# Designing an antibody Fv against a Natrinema MarR family protein

The target is a MarR family protein from Natrinema: MSKKSEAESAASSTEEPRPLPEQRFHRLSDLSPSAKFVYKVLCDEGALTQDAITDRTLLPKRTVRYALAKLDQADLVEQRPCIRDARTQYYSPRPIERPDTE

The starting design, with its heavy chain (HC) and light chain (LC) each numbered sequentially: VH: QVQLVQSGAEVKKPGSSVKVSCKASGYTFTRYYINWVRQAPGQGLEWMGRVHPNAGVTDYAEKFKKRVTITADKSTSTAYMELSSLRSEDTAVYYCARLSRYLYGLDYWGQGTLVTVSS VL: EIVLTQSPDFQSVTPKEKVTITCSANSAIYSLYWYQQKPDQSPKLWVHGVSNLASGVPSRFSGSGSGTDFTLTINSLEAEDAATYYCHHSSSNTSTFGGGTKVEIK

The two are predicted to dock like this:
């Protein structure tokens, strides 16, 4: 085992590390039922556009937009541009993990 | 470096409006909520609301909901807070602050904008 | 609606002595943040996730608590620690600060 894992200063870095799956679990638990439903649909069906999510959930378009903003802040989704139309964004779920009972 | 640079101090009359800007640099502007917090002279911090710059989604404190509008311009990486129907008790320093995606605290703050509402 | 009550409002403390600041919520919460603000400066994130020190925060600071009762402790007060400290809670759609605790050097 190496002892070279001592902390390294990254003083000028502005990129944040990604939260752990257990942290995402807690963040999801604080979100609205509609945001949880959007997340569930993404887990079941994979990458979807906002319009596709609206169609699948039957939620109002504004409700889906609100849910995706909350999911994005919580790092529960990732966005990538559509290959055929870079202005269109696909949303994919990021994994969660139920924590052990502390 | 993450920076939030706010517009300069303002002196306003009661009944008017003020719009404070917060220009962000050094990170992906569209991925982080921008919060607005004010502080009256000698008083504590008071949360006013926030905006998600990519989606334009907002949350407002109930106290300010009818008078505040928070917006973001993705093309200039700038958030705005507009407070209408100004009163003398709105005299305060207004801060913008970024909500960290990892820490979930307000990790970077603007320098503050003093708004003085004179009678 | 979460309300945070800080105590005390003000402390004047001899250098090297211990400072204890409390923050009480009106119902149980699972996350709490602390900010340090010096006169004429913007607040700085000081403690996140109840007990994790932000980058650059001296180890003489510690955060603790759970449920409704949370504490920020300065083990041995230094002159540069004279400031006002605020607790903070953020939910999915709202955010609130405690009233603040001003710490001065005696």

All structures and binding effects described here are predicted by computer rather than measured at the bench.

## Step 1. What does LC S92T do in CDR-L3?

Prediction: It comes out behind the starting design, which remains the reference, meaning the best design so far. Serine packs against target D30 and L31 and forms backbone hydrogen bonds with D30 and K70. Threonine keeps L31 and K70 but lets go of D30, perhaps because its extra methyl group fits poorly.

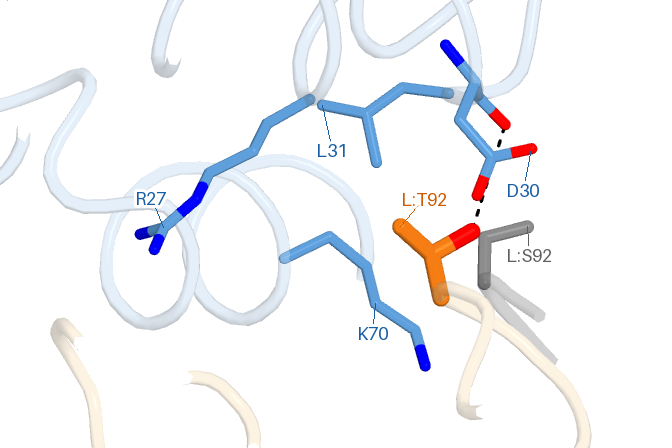
LC S92T, with the old side chain in gray, the new one in orange and target R27, D30, L31 and K70 in blue. Dashes in these pictures mark polar contacts in a single prediction; the text follows the consensus of the predictions, so the two can differ.

## Step 2. How does LC Y30L fare in CDR-L1?

Prediction: Leucine comes out ahead, and this design becomes the reference. Both side chains only graze target H26, so local contacts do not explain the gain.

Elsewhere, HC R31 gains a salt bridge to target D75, and HC N54 a hydrogen bond to target Q79. HC Y104 trades packing against target A74 for a hydrogen bond to the Q73 backbone. The benefit may therefore be indirect.

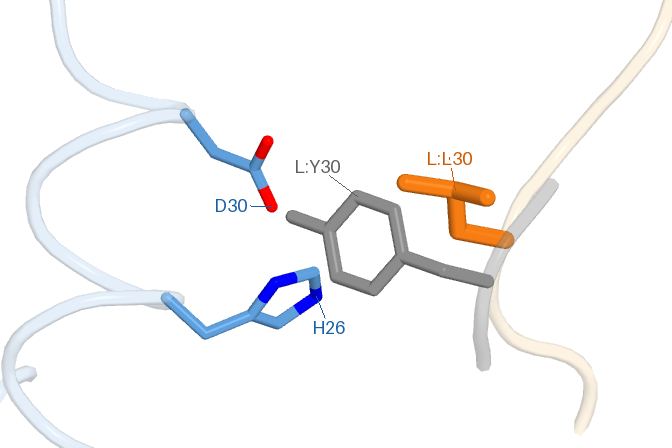
LC Y30L beside target H26 and D30.

## Step 3. What happens with HC N54K in CDR-H2?

Prediction: The two designs finish about level, and the reference stands. Asparagine hydrogen-bonds to target Q79, whereas lysine only brushes Q79 and Q89. HC D59 gains packing against target Y66, while HC R31 loses its salt bridge to target D72. These changes may roughly cancel.

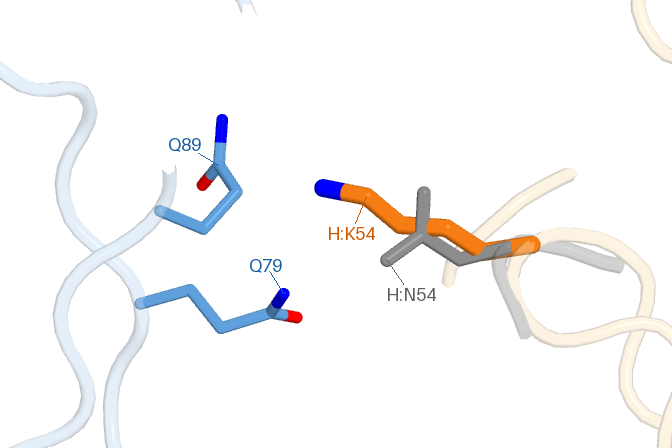
HC N54K beside target Q79 and Q89.

## Step 4. What follows from HC Y104I in CDR-H3?

Prediction: The variant falls far behind the reference. Tyrosine lies against target R27 and Q73 and hydrogen-bonds to the backbone of Q73 and A74. Isoleucine retains only the R27 packing, and the bond from HC N54 to target Q79 also goes. The site seems to need tyrosine's reach and hydroxyl, which isoleucine lacks.

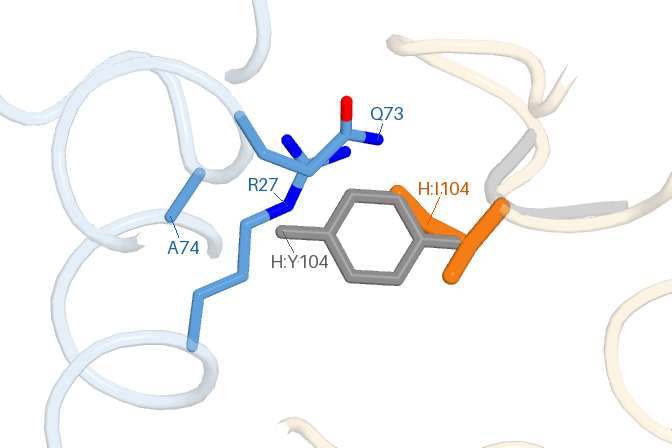
HC Y104I with target R27, Q73 and A74.

## Step 5. How does HC R101A in CDR-H3 compare?

Prediction: Alanine comes out far behind. Arginine forms salt bridges with target D72 and D75, packs against D72 and bonds to its backbone, while its own backbone bonds to target E16 and R27. With alanine, the binder cannot be placed reliably, suggesting that a long, positive side chain anchors it on this acidic patch.

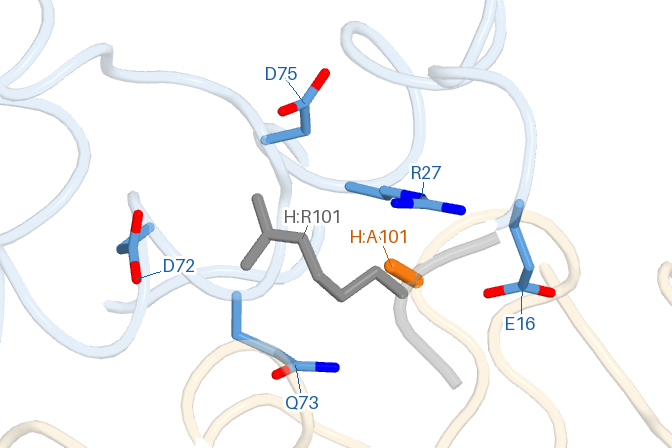
HC R101A with target E16, R27, D72, Q73 and D75.

## Step 6. What does HC V57R do in CDR-H2?

Prediction: This mutation leaves the design far behind. Valine nestles against R65, Y66 and A69 on a target helix, whereas the arginine variant yields no dependable complex. A long, positive side chain plausibly crowds the helix and repels R65.

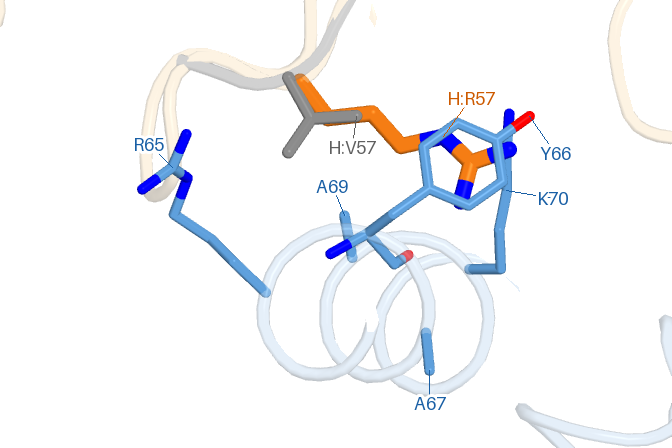
HC V57R, laid onto the reference's pose, with target R65, Y66, A67, A69 and K70.

## Step 7. Where does HC D107F in CDR-H3 land?

Prediction: It lands far behind the reference. Aspartate sits near the like charge of target E16, so replacing it might seem helpful. Yet phenylalanine finds no lasting contact, and the binder shifts.

HC A55 and L103 gain packing against target R65 and E16 respectively, and HC Y102 bonds to target R18. HC R31 escapes the like charge of target R18 but loses its salt bridge to D75, and HC T28 loses a hydrogen bond to target E15. The aspartate may help hold the loop in shape.

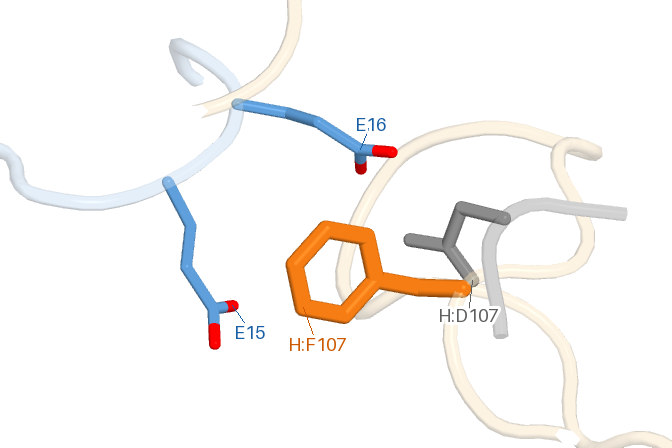
HC D107F with target E15 and E16.

## Step 8. What comes of HC Y102D in CDR-H3?

Prediction: The reference stays far ahead. Tyrosine rests along the target loop from E16 to P19, and its backbone bonds to target E16 and R27. With aspartate, the binding arrangement becomes uncertain. Likely causes are the loss of a broad ring against the prolines and a new negative charge near E16.

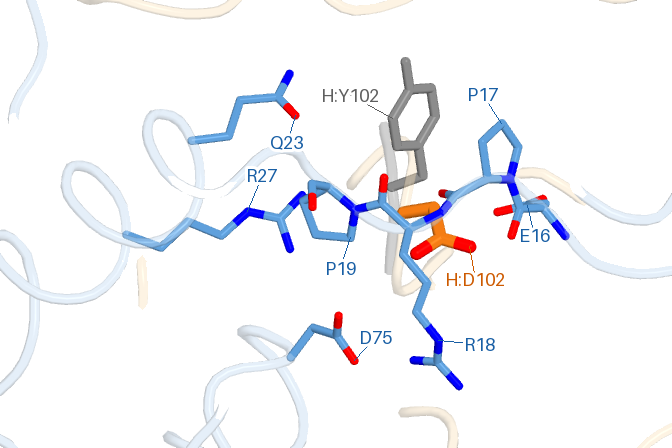
HC Y102D with target E16, P17, R18, P19 and R27.

## Step 9. How does HC S100D fare in CDR-H3?

Prediction: It finishes far behind. Serine hydrogen-bonds to target E16 and, through its backbone, to target Q73. The variant has no trustworthy placement, probably because a small hydrogen-bond donor gives way to a carboxylate that repels E16.

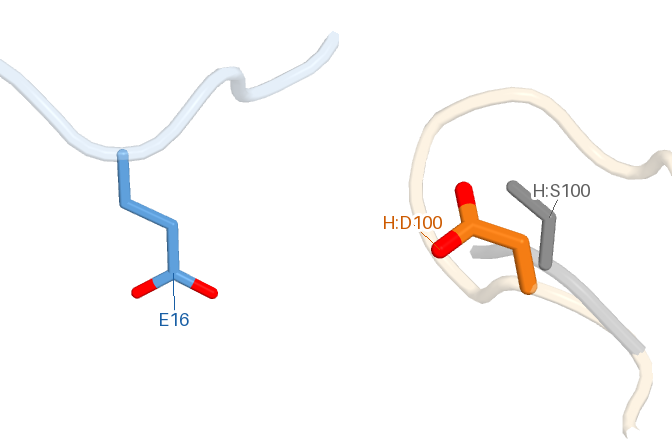
HC S100D beside target E16.

## Step 10. What is the effect of HC L99S in CDR-H3?

Prediction: Serine puts the design far behind. Leucine packs against target Q73, and without it no convincing complex emerges. Its nonpolar bulk may support both that contact and the loop's shape.

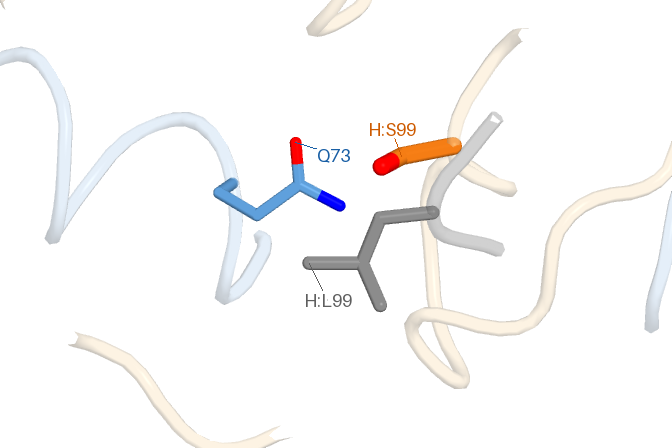
HC L99S beside target Q73.

## Step 11. What does HC A55D do in CDR-H2?

Prediction: The variant comes out far behind. Alanine only skims target R65 and A69. Aspartate adds packing and a backbone hydrogen bond to R65, but no salt bridge, and HC Y104 loses its bond to the target Q73 backbone. These contacts hardly explain so large a drop, though partly burying an unpaired charge could contribute.

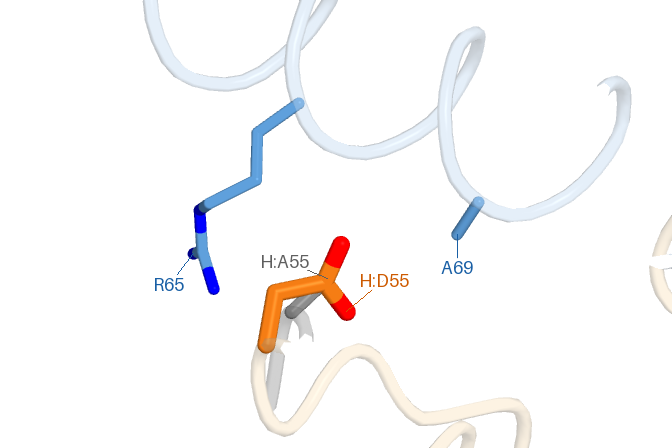
HC A55D with target R65 and A69.

## Step 12. How does HC L103S in CDR-H3 compare?

Prediction: Serine comes out ahead and joins LC Y30L in the reference. Leucine makes only glancing contact with target E16, and serine has no stable partner on the target. HC R31 also loses its salt bridge to target D75, so the contacts leave the gain unexplained. A small polar residue may simply suit this loop position.

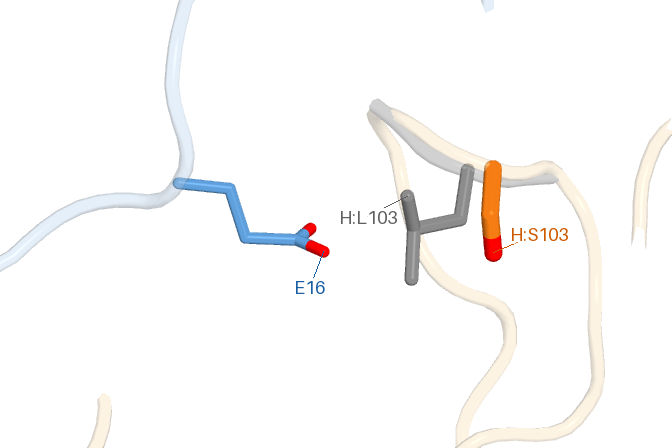
HC L103S with target E16.

## Step 13. What happens with LC N93S in CDR-L3?

Prediction: It runs about even with the reference and is not kept. Both small polar residues touch target Y66 and K70 only lightly, which fits the lack of change.

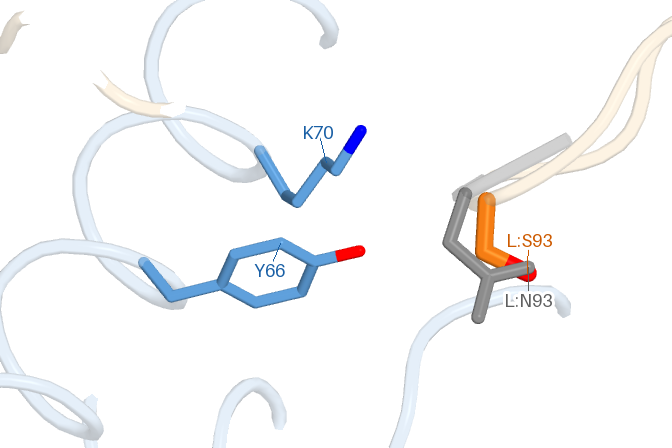
LC N93S beside target Y66 and K70.

## Step 14. Where does LC S90Y in CDR-L3 land?

Prediction: Tyrosine ends up behind. Serine has no consistent target contact, and tyrosine just reaches target Q73. The ring may crowd neighboring binder residues while offering little in return.

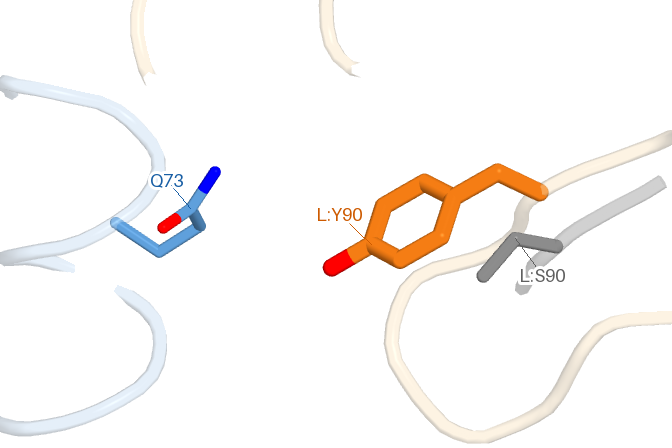
LC S90Y with target Q73.

## Step 15. What comes of HC A55W in CDR-H2?

Prediction: Tryptophan moves ahead and is carried into the reference. Where alanine merely grazes target R65 and A69, tryptophan packs against R65, L68, A69, D72 and Y91 and hydrogen-bonds to Q50. HC V57 gives up its packing against target A69. Taken with step 11, this suggests a site with room for a large, neutral ring but little tolerance for negative charge.

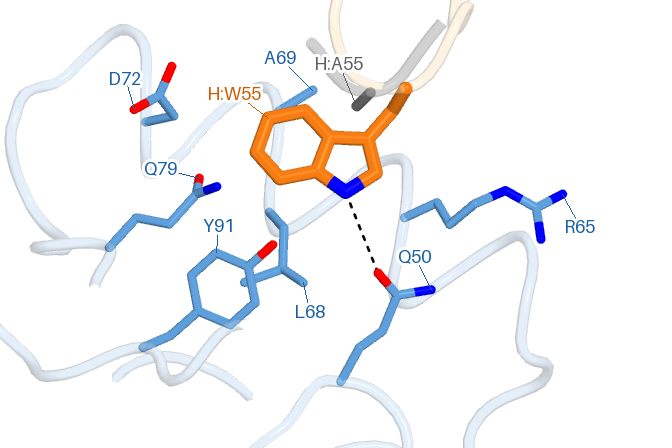
HC A55W with target Q50, R65, L68, A69, D72, Q79 and Y91.

## Step 16. What does HC S100Y do in CDR-H3?

Prediction: It comes out far behind the reference. Tyrosine keeps the backbone bond to target Q73 but loses serine's bond to E16, and the binder moves. HC Y32 and R101 also lose hydrogen bonds to target E16, as does HC H52 to target D72.

New contacts from HC R31, V57 and Y102 to target Q79, A69 and D75, respectively, apparently do not compensate. Together with step 9, this points to a need for a small, neutral hydrogen-bond donor.

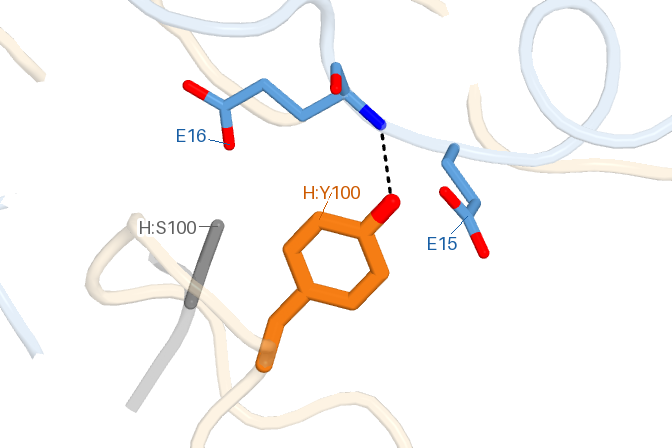
HC S100Y beside target E15 and E16.

## The resulting design

The best design carries LC Y30L and HC A55W/L103S, and it comes out far ahead of the start in the prediction, with a confidently modelled interface.

Its sequence is: VH: QVQLVQSGAEVKKPGSSVKVSCKASGYTFTRYYINWVRQAPGQGLEWMGRVHPNWGVTDYAEKFKKRVTITADKSTSTAYMELSSLRSEDTAVYYCARLSRYSYGLDYWGQGTLVTVSS VL: EIVLTQSPDFQSVTPKEKVTITCSANSAILSLYWYQQKPDQSPKLWVHGVSNLASGVPSRFSGSGSGTDFTLTINSLEAEDAATYYCHHSSSNTSTFGGGTKVEIK

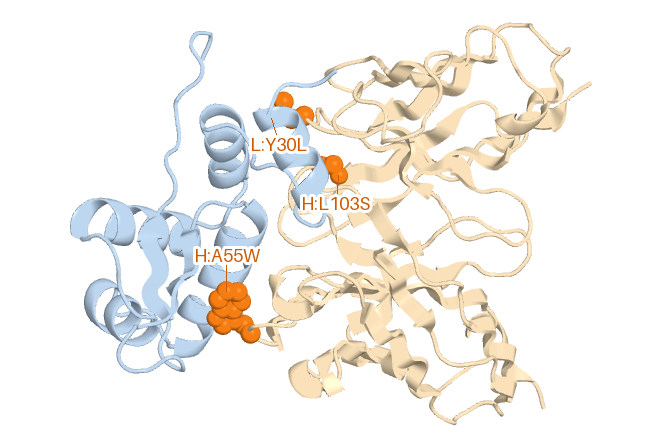
The whole final complex, with the target in pale blue, the binder in pale orange and the mutated side chains as orange spheres.

## What this target wants from a binder

The predictions favor an interface carried mainly by CDR-H3. HC R101 supplies a positive charge for target D72 and D75. HC Y102 lays an aromatic ring on the target's E16 to P19 loop, and HC Y104 brings a ring and hydroxyl to target R27, Q73 and A74. Nonpolar HC L99 meets target Q73, while small, polar HC S100 bonds to target E16.

In CDR-H2, the predictions favor a large aromatic at HC 55 and compact valine at HC 57. They also prefer serine at LC 92, against target D30. HC R31, Y32, Y33, H52 and D59 add modelled polar contacts, though no step tests them. At the margins, leucine is favored at LC 30, serine at LC 90 and HC 103, and aspartate at HC 107.

The changes to avoid, according to the predictions, are negative charge at HC 55, 100 or 102, extra bulk at HC 57 or 100, and smaller replacements for HC L99, R101 or Y104.